# Substitutions in a minibinder against a C-GCAxxG-C-C family protein

The target was a C-GCAxxG-C-C family protein from Eubacteriales.

Target sequence: MELYEIVNRYHIGTNYSCAESILLGCEEYYHLHLPEQARKLFTLLGSGMQTGLSCCGALTAGTAILGLMTTGNGEWNSDNPDGPALVEELTNVFGQFETLWCDELRGLEIDGYEDPCYCVVETVAKKLQELLARCEEEIPHAE

Starting minibinder sequence: QPSRFDDPEPVQRFLRKVFDRLLENGGPEDLTPLERLAVGRHRRRFPDNPAAQAVLREYGLAQ

Predicted starting complex, target first:
Amino acid sequence: MELYEIVNRYHIGTNYSCAESILLGCEEYYHLHLPEQARKLFTLLGSGMQTGLSCCGALTAGTAILGLMTTGNGEWNSDNPDGPALVEELTNVFGQFETLWCDELRGLEIDGYEDPCYCVVETVAKKLQELLARCEEEIPHAE
Amino acid sequence: QPSRFDDPEPVQRFLRKVFDRLLENGGPEDLTPLERLAVGRHRRRFPDNPAAQAVLREYGLAQ
Repeated sequence: MELYEIVNRYHIGTNYSCAESILLGCEEYYHLHLPEQARKLFTLLGSGMQTGLSCCGALTAGTAILGLMTTGNGEWNSDNPDGPALVEELTNVFGQFETLWCDELRGLEIDGYEDPCYCVVETVAKKLQELLARCEEEIPHAE
Repeated sequence: QPSRFDDPEPVQRFLRKVFDRLLENGGPEDLTPLERLAVGRHRRRFPDNPAAQAVLREYGLAQ
């Protein structure tokens, strides 16, 4: 089972936002067991940070997951020297959509997707798994 | 590789869908600062695209 399949179950046909679906999919796939306080951080990221006009909530939630899973236990930014490159790679998947803004993504027509944001969230989930797999080559994970 | 916005009909459907949502609660004179920034992005994205410019004019959003 792939991360995007779990994320799709939380997103397609539900009331969860793109950001909440990324969180819930990652919590299940990676067995994160996040405290409720951490989960609350994701509630306002969806719908272009609630404005409908800002950055895609899948991108902002995906970035938060990258920070959570790749930042070391020491001092803040100094414990994630590879983080900027990971975020750049995650952001670069939006090149295929030619935008990363919520309102513009909602305006797309994408073959095979009734809602273009289903494609966007699925694409982010696939890339997120790829990036995290490269970081965890030395860390065991559940089958 | 071709952009999905190279063809006149797709770009017009895209912009109409976006602008219908943007102007749902008022006309061009009622745009918030954030909405004005969003319009600015579209103007800069399609400066030499006649089909896109026609939709901008249709919605009163052209410069």

All structures and outcomes described here were computed, and none was measured in an experiment.

1. Phe14→Tyr + Arg21→Lys was predicted to bind worse than the starting design. Binder Phe14, in helix 1, had rested against target Glu104, Gly107 and Leu108, where an added hydroxyl may have fitted poorly. The mutant could not be placed reliably, however, and either substitution could have been responsible.

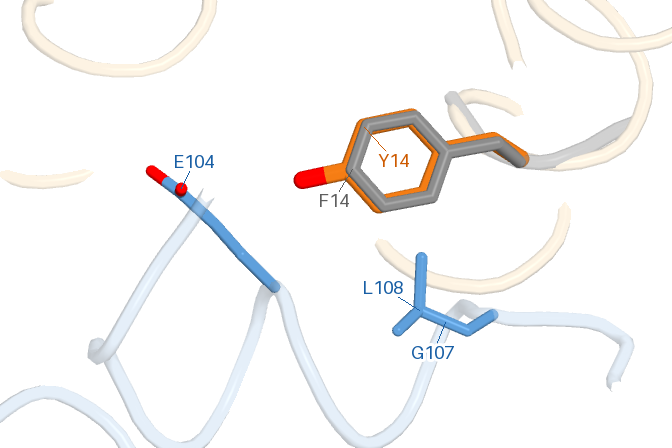
Phe14→Tyr, with the old side chain in gray, the new one in orange and target Glu104, Gly107 and Leu108 in blue. Throughout, dashed lines are the polar contacts of just the one model drawn; some don't hold up in repeat predictions, and the text doesn't count them.

2. Phe5→His + Arg45→Tyr was computed to be highly unfavorable. The binder's loop residue Phe5 had lain against target Glu98 and Leu108, while its Arg45, in helix 2, had formed a salt bridge with target Glu104. Histidine is more polar than phenylalanine and tyrosine lacks arginine's charge, so both sites may have suffered.

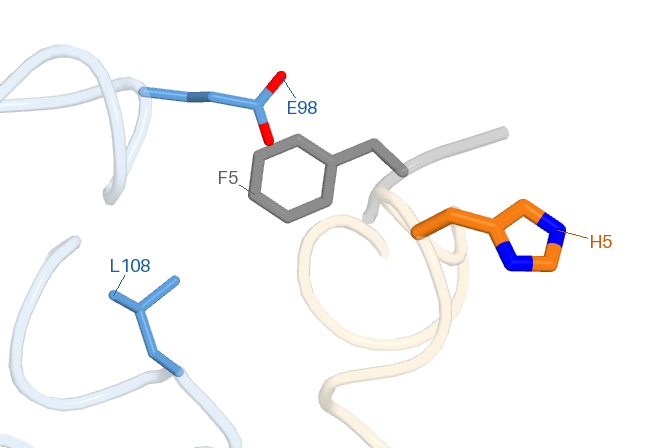
Phe5→His near target Glu98 and Leu108, overlaid on the earlier design's pose.

3. With Arg41→Val, the modelled interaction became much weaker. From helix 2, binder Arg41 had leaned on target Trp101 and formed salt bridges with Asp103 and Glu104. Short, uncharged valine presumably left this acidic pair without an important partner.

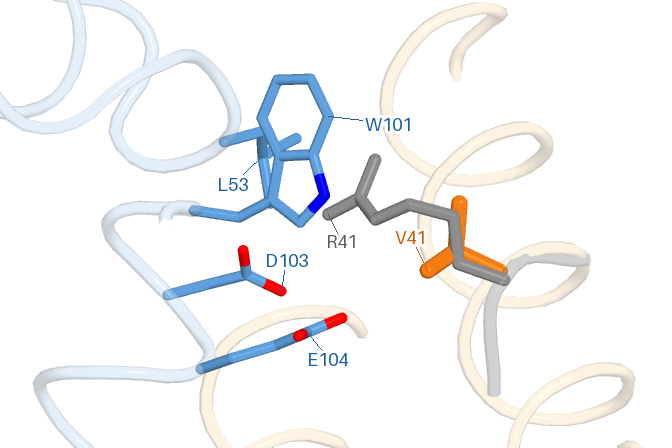
Arg41→Val near target Trp101, Asp103 and Glu104, overlaid on the earlier pose.

4. The predicted effect of Arg45→Ala was strongly negative. Alanine could supply neither the salt bridge to target Glu104 nor the hydrogen bond to the backbone of target Glu98. This lone substitution suggested that Arg45 was a second anchor on the binder's helix 2.

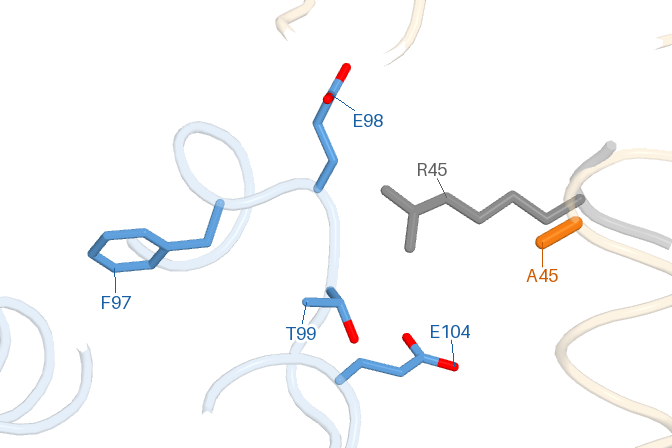
Arg45→Ala beside target Glu98 and Glu104.

5. The Ser3→Val + Arg41→Lys mutant was expected to be a far weaker binder. Valine removed the loop hydroxyl that had hydrogen-bonded to target Glu98. Lysine kept the positive charge, but its single amino group may have spanned target Asp103 and Glu104 less well than arginine's broad guanidinium group.

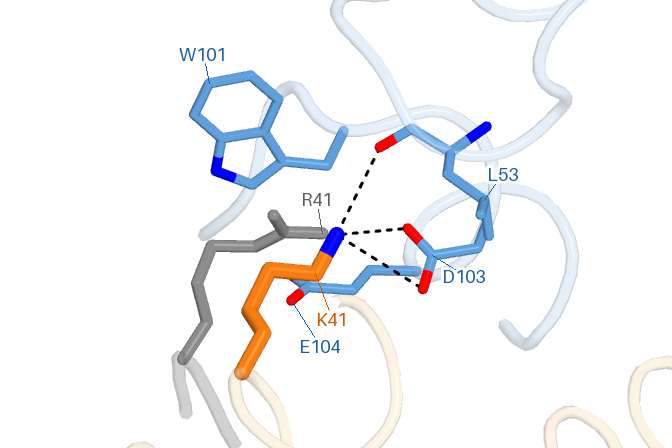
Arg41→Lys beside target Trp101, Asp103 and Glu104.

6. Arg4→Tyr was computed to be unfavorable. In the binder's N-terminal loop, Arg4 had made hydrogen bonds to the backbone of target Gln96 and Phe97. Arginine offers several donors to backbone carbonyls, an arrangement that tyrosine's one hydroxyl probably could not reproduce.

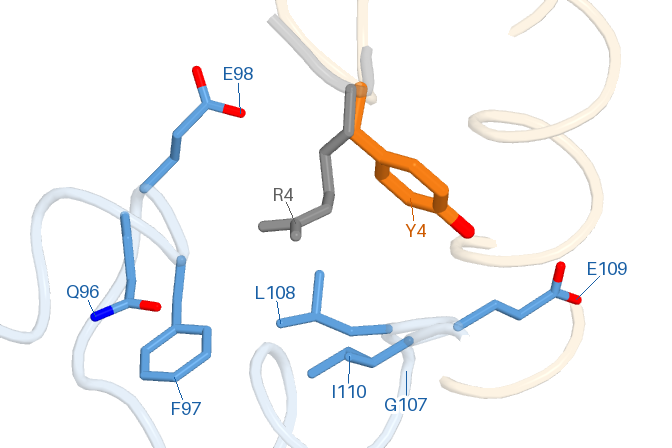
Arg4→Tyr beside target Gln96, Phe97 and Glu98.

7. On its own, Arg41→Lys weakened the modelled interaction. Charge alone thus seemed insufficient beside target Trp101, Asp103 and Glu104, where arginine's reach and flat end group probably mattered too. The loss was smaller than in mutant 5, suggesting that Ser3→Val had added a cost there.

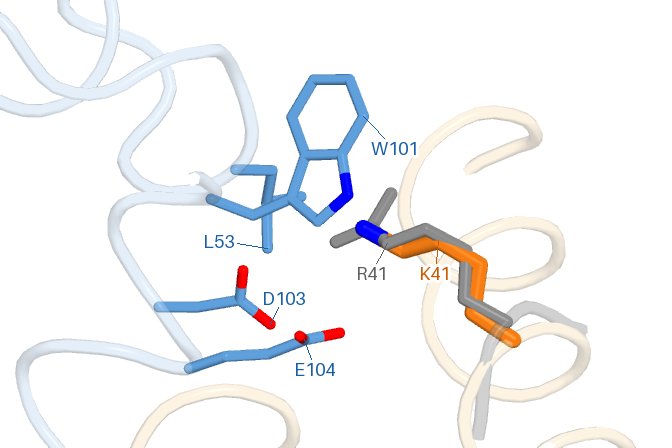
Arg41→Lys among target Leu53, Trp101, Asp103 and Glu104.

8. Arg4→Ser + Val18→Ile + Glu35→Phe + Arg45→Glu was predicted to bind far worse. The binder lost two hydrogen-bonding arginines, and its new Glu45 may have repelled target Glu104. No dependable structure of the complex emerged, and the four effects could not be separated.

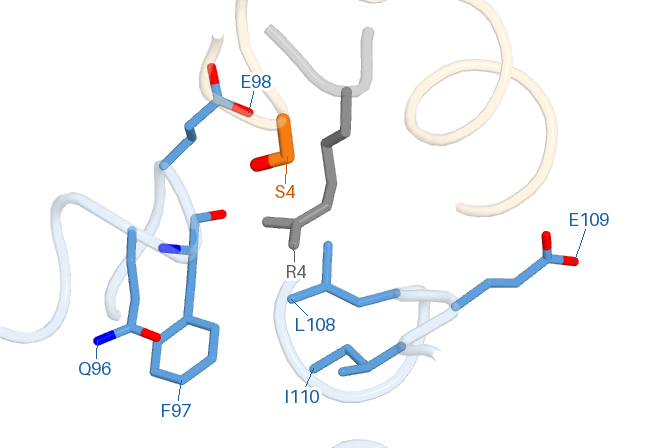
Arg4→Ser near target Gln96, Phe97 and Glu98, overlaid on the earlier pose.

9. Phe14→Arg + Arg21→Lys had a large negative predicted effect. Mutant 1 had shared the lysine and lost less, which pointed to binder position 14. The surface formed by target Glu104, Gly107 and Leu108 apparently suited an aromatic ring better than a flexible, charged chain.

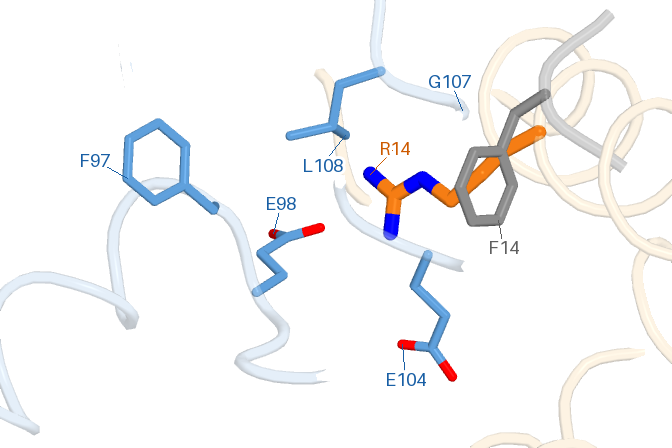
Phe14→Arg beside target Glu104, Gly107 and Leu108.

10. For Ser3→Lys + Arg21→Tyr, the modelled interaction was much weaker. The binder gave up the serine that had bonded to target Glu98 and acquired a bulky ring near target Arg106. Either could have been costly. The starting sequence remained the best design so far.

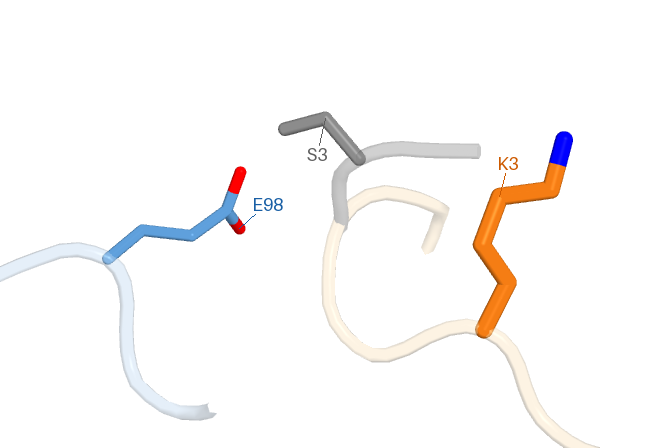
Ser3→Lys near target Glu98, overlaid on the earlier pose.

11. Arg21→Asn was predicted to bind better and was carried forward. Binder Arg21, in helix 1, had held a positive charge close to target Arg106. The small, neutral asparagine only grazed that residue, probably relieving repulsion. Elsewhere, binder Ala38 gained contact with target Leu53, and binder His42 gained a hydrogen bond to target Asp103.

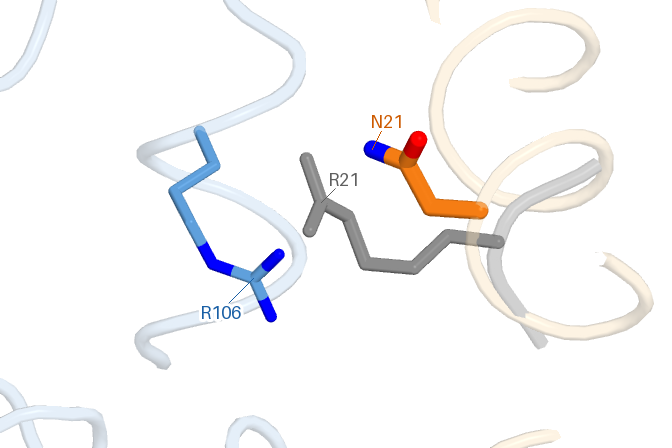
Arg21→Asn beside target Arg106.

12. Adding Val18→Ile + His42→Leu made the modelled interaction much stronger, and both were kept. Binder Val18 had scarcely reached the target from helix 1, whereas the longer isoleucine settled against target Asp103 and Glu104. In helix 2, binder Leu42 retained contact with target Glu104 but lost histidine's hydrogen bonds to both acids. Closer nonpolar packing may have outweighed those bonds, although neither substitution was tested alone.

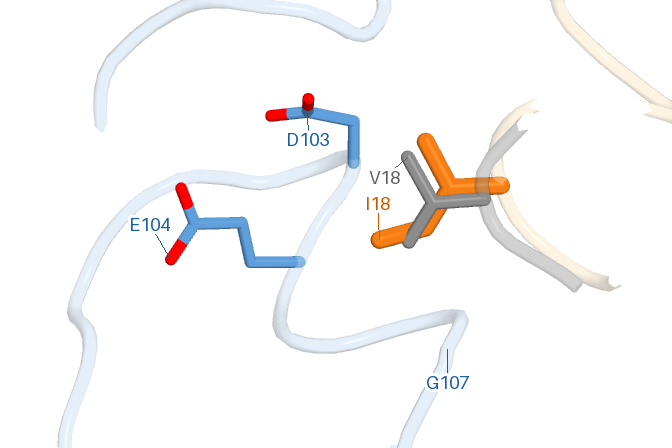
Val18→Ile beside target Asp103, Glu104 and Gly107.

13. Against the best design so far, Ser3→Arg + Phe5→Arg + Arg13→Tyr + Ile18→Arg was computed to be very unfavorable. It removed binder Arg13's salt bridge to target Glu109 and put long, charged chains where smaller residues had met target Glu98, Asp103 and Glu104. Extra positive charge near these acids apparently could not make up for lost fit.

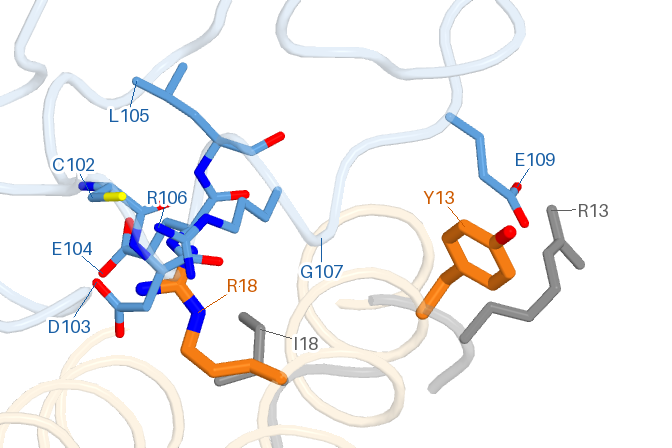
Ile18→Arg + Arg13→Tyr near target Asp103, Glu104 and Glu109, overlaid on the earlier pose.

14. The Asp7→Asn + Pro8→Asp + Pro10→Ile + Phe14→Trp mutant was expected to be a stronger binder and became the best design so far. Binder Trp14 preserved the packing against target Glu104, Gly107 and Leu108, and its indole NH allowed a hydrogen bond to the Glu104 backbone. That bond plausibly helped, but the other substitutions, despite making no lasting target contact, could have influenced the fold. Meanwhile, binder Arg13 lost its packing against target Glu109, and binder Lys17 lost a hydrogen bond to the backbone of target Leu108.

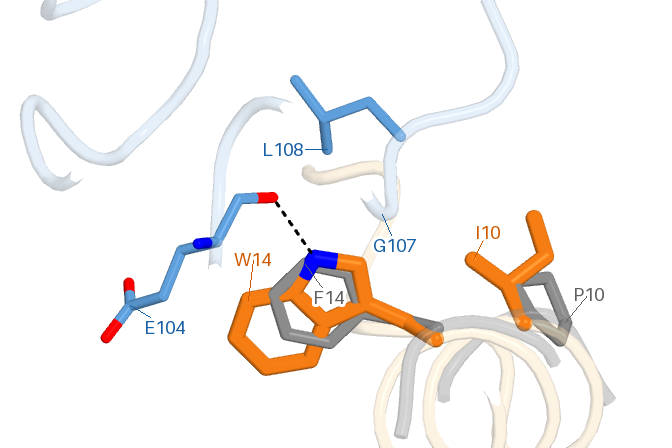
Phe14→Trp + Pro10→Ile, shown with target Glu104, Gly107 and Leu108.

15. The predicted effect of Trp14→Phe + Ile18→Ala + Leu34→Val + Gly40→Gln was negative. On the binder, Phe14 lacked the bond to the target backbone, Ala18 fell out of steady contact, and Val34 touched target Leu53 but no longer Thr51. Binder Arg4 also lost contact with target Leu108, while position 40 made no stable contact in either form. The smaller side chains probably filled the interface less completely.

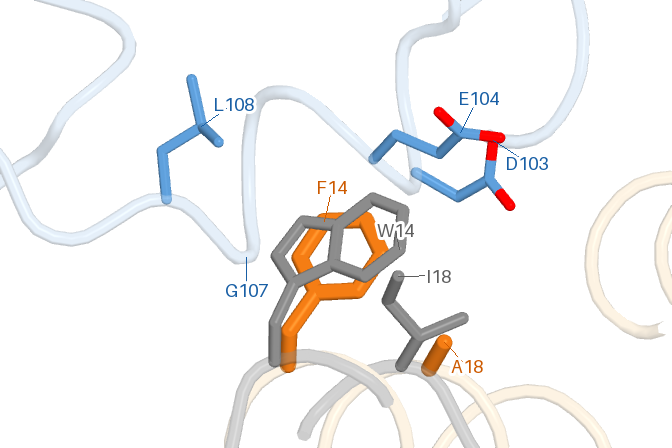
Trp14→Phe + Ile18→Ala beside target Asp103, Glu104, Gly107 and Leu108.

16. Glu35→Val + Ala38→Tyr + Arg41→His + Arg45→Asn was predicted to bind much worse. Both anchoring arginines of helix 2 were gone, which mutants 3 and 4 suggested was explanation enough. The binder's Tyr38 may also have crowded target Leu53, but the complex was too uncertain to tell.

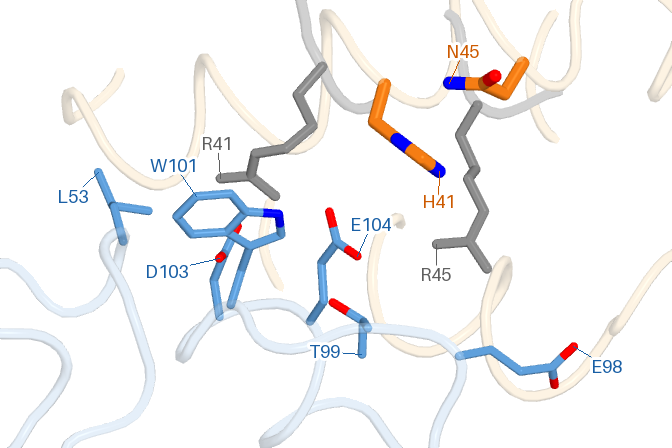
Arg41→His + Arg45→Asn near target Glu98, Asp103 and Glu104, overlaid on the earlier pose.

17. With Arg4→Val + Phe5→Ile + Arg13→Glu + Leu34→Phe, the modelled interaction weakened sharply. Valine could not replace binder Arg4's hydrogen bonds to the target backbone or the salt bridge it had by then formed with target Glu98. The charge reversal at binder position 13 probably also turned attraction to target Glu109 into repulsion, though individual contributions were unresolved.

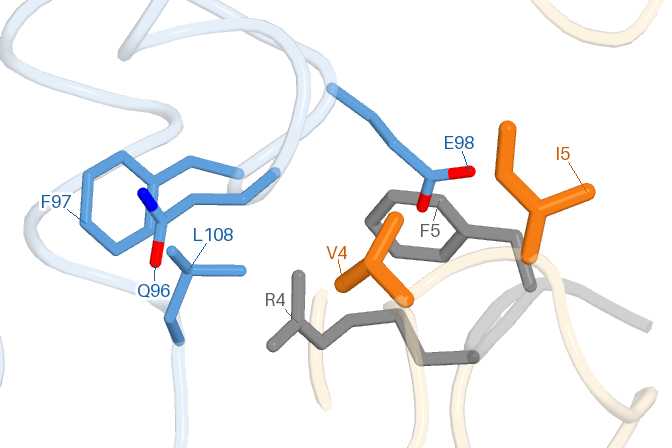
Arg4→Val + Phe5→Ile beside target Gln96, Phe97, Glu98 and Leu108.

18. Glu35→Asp was computed to be unfavorable. Binder Glu35, in helix 2, had rested against target Leu53, which aspartate, one methylene shorter, hardly reached. Since the charge was unchanged, lost packing was the likely cause.

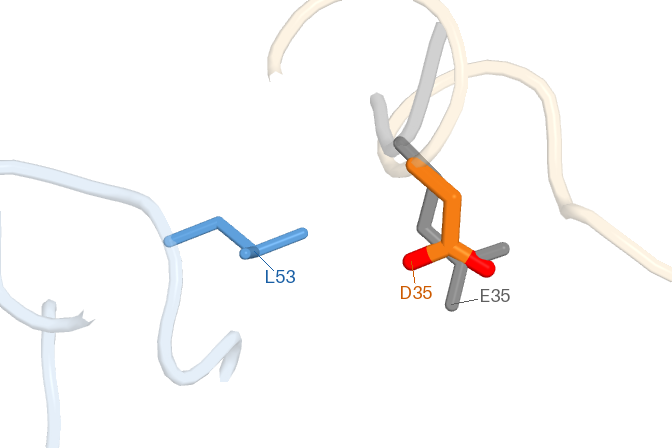
Glu35→Asp beside target Leu53.

19. The Glu35→Asn mutant was expected to be a weaker binder. Neutral asparagine, as short as aspartate, likewise only brushed target Leu53. Together the two mutants suggested that this position needed glutamate's length.

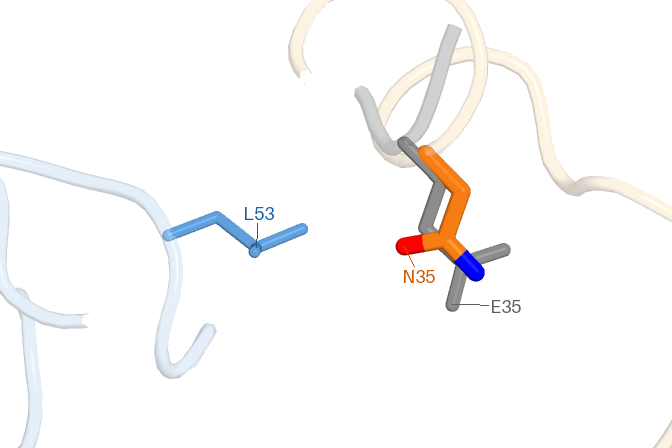
Glu35→Asn beside target Leu53.

The best design overall was mutant 14, which was predicted to bind far better than the start. It carried Asp7→Asn + Pro8→Asp + Pro10→Ile + Phe14→Trp + Val18→Ile + Arg21→Asn + His42→Leu.

Final sequence: QPSRFDNDEIVQRWLRKIFDNLLENGGPEDLTPLERLAVGRLRRRFPDNPAAQAVLREYGLAQ

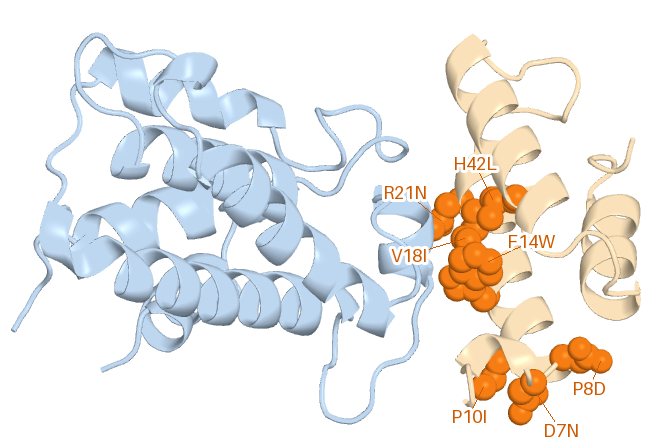
The final complex, with the target in pale blue, the binder in pale orange and side chains that differ from the start as orange spheres.

The predictions favored a binder that met the target's acidic surface with precisely placed arginines: Arg41 at target Asp103 and Glu104, Arg45 at target Glu104 and the Glu98 backbone, and Arg4 along target Gln96 to Glu98. Binder Ser3, Phe5 and Arg13 added contacts with target Glu98 or Glu109, although they were tested only in combinations.

Around these anchors, the favored binder had an aromatic ring at 14, with tryptophan also bonding to the target backbone, and the aliphatic pair Ile18 and Leu42 against target Glu104. It had a small, neutral residue at 21, and enough length at 34 and 35 to cover target Thr51 and Leu53. The predictions argued against replacing the anchoring arginines (even with lysine at 41), setting like charges opposite target Arg106, Glu104 or Glu109, and shortening the side chains that packed the interface.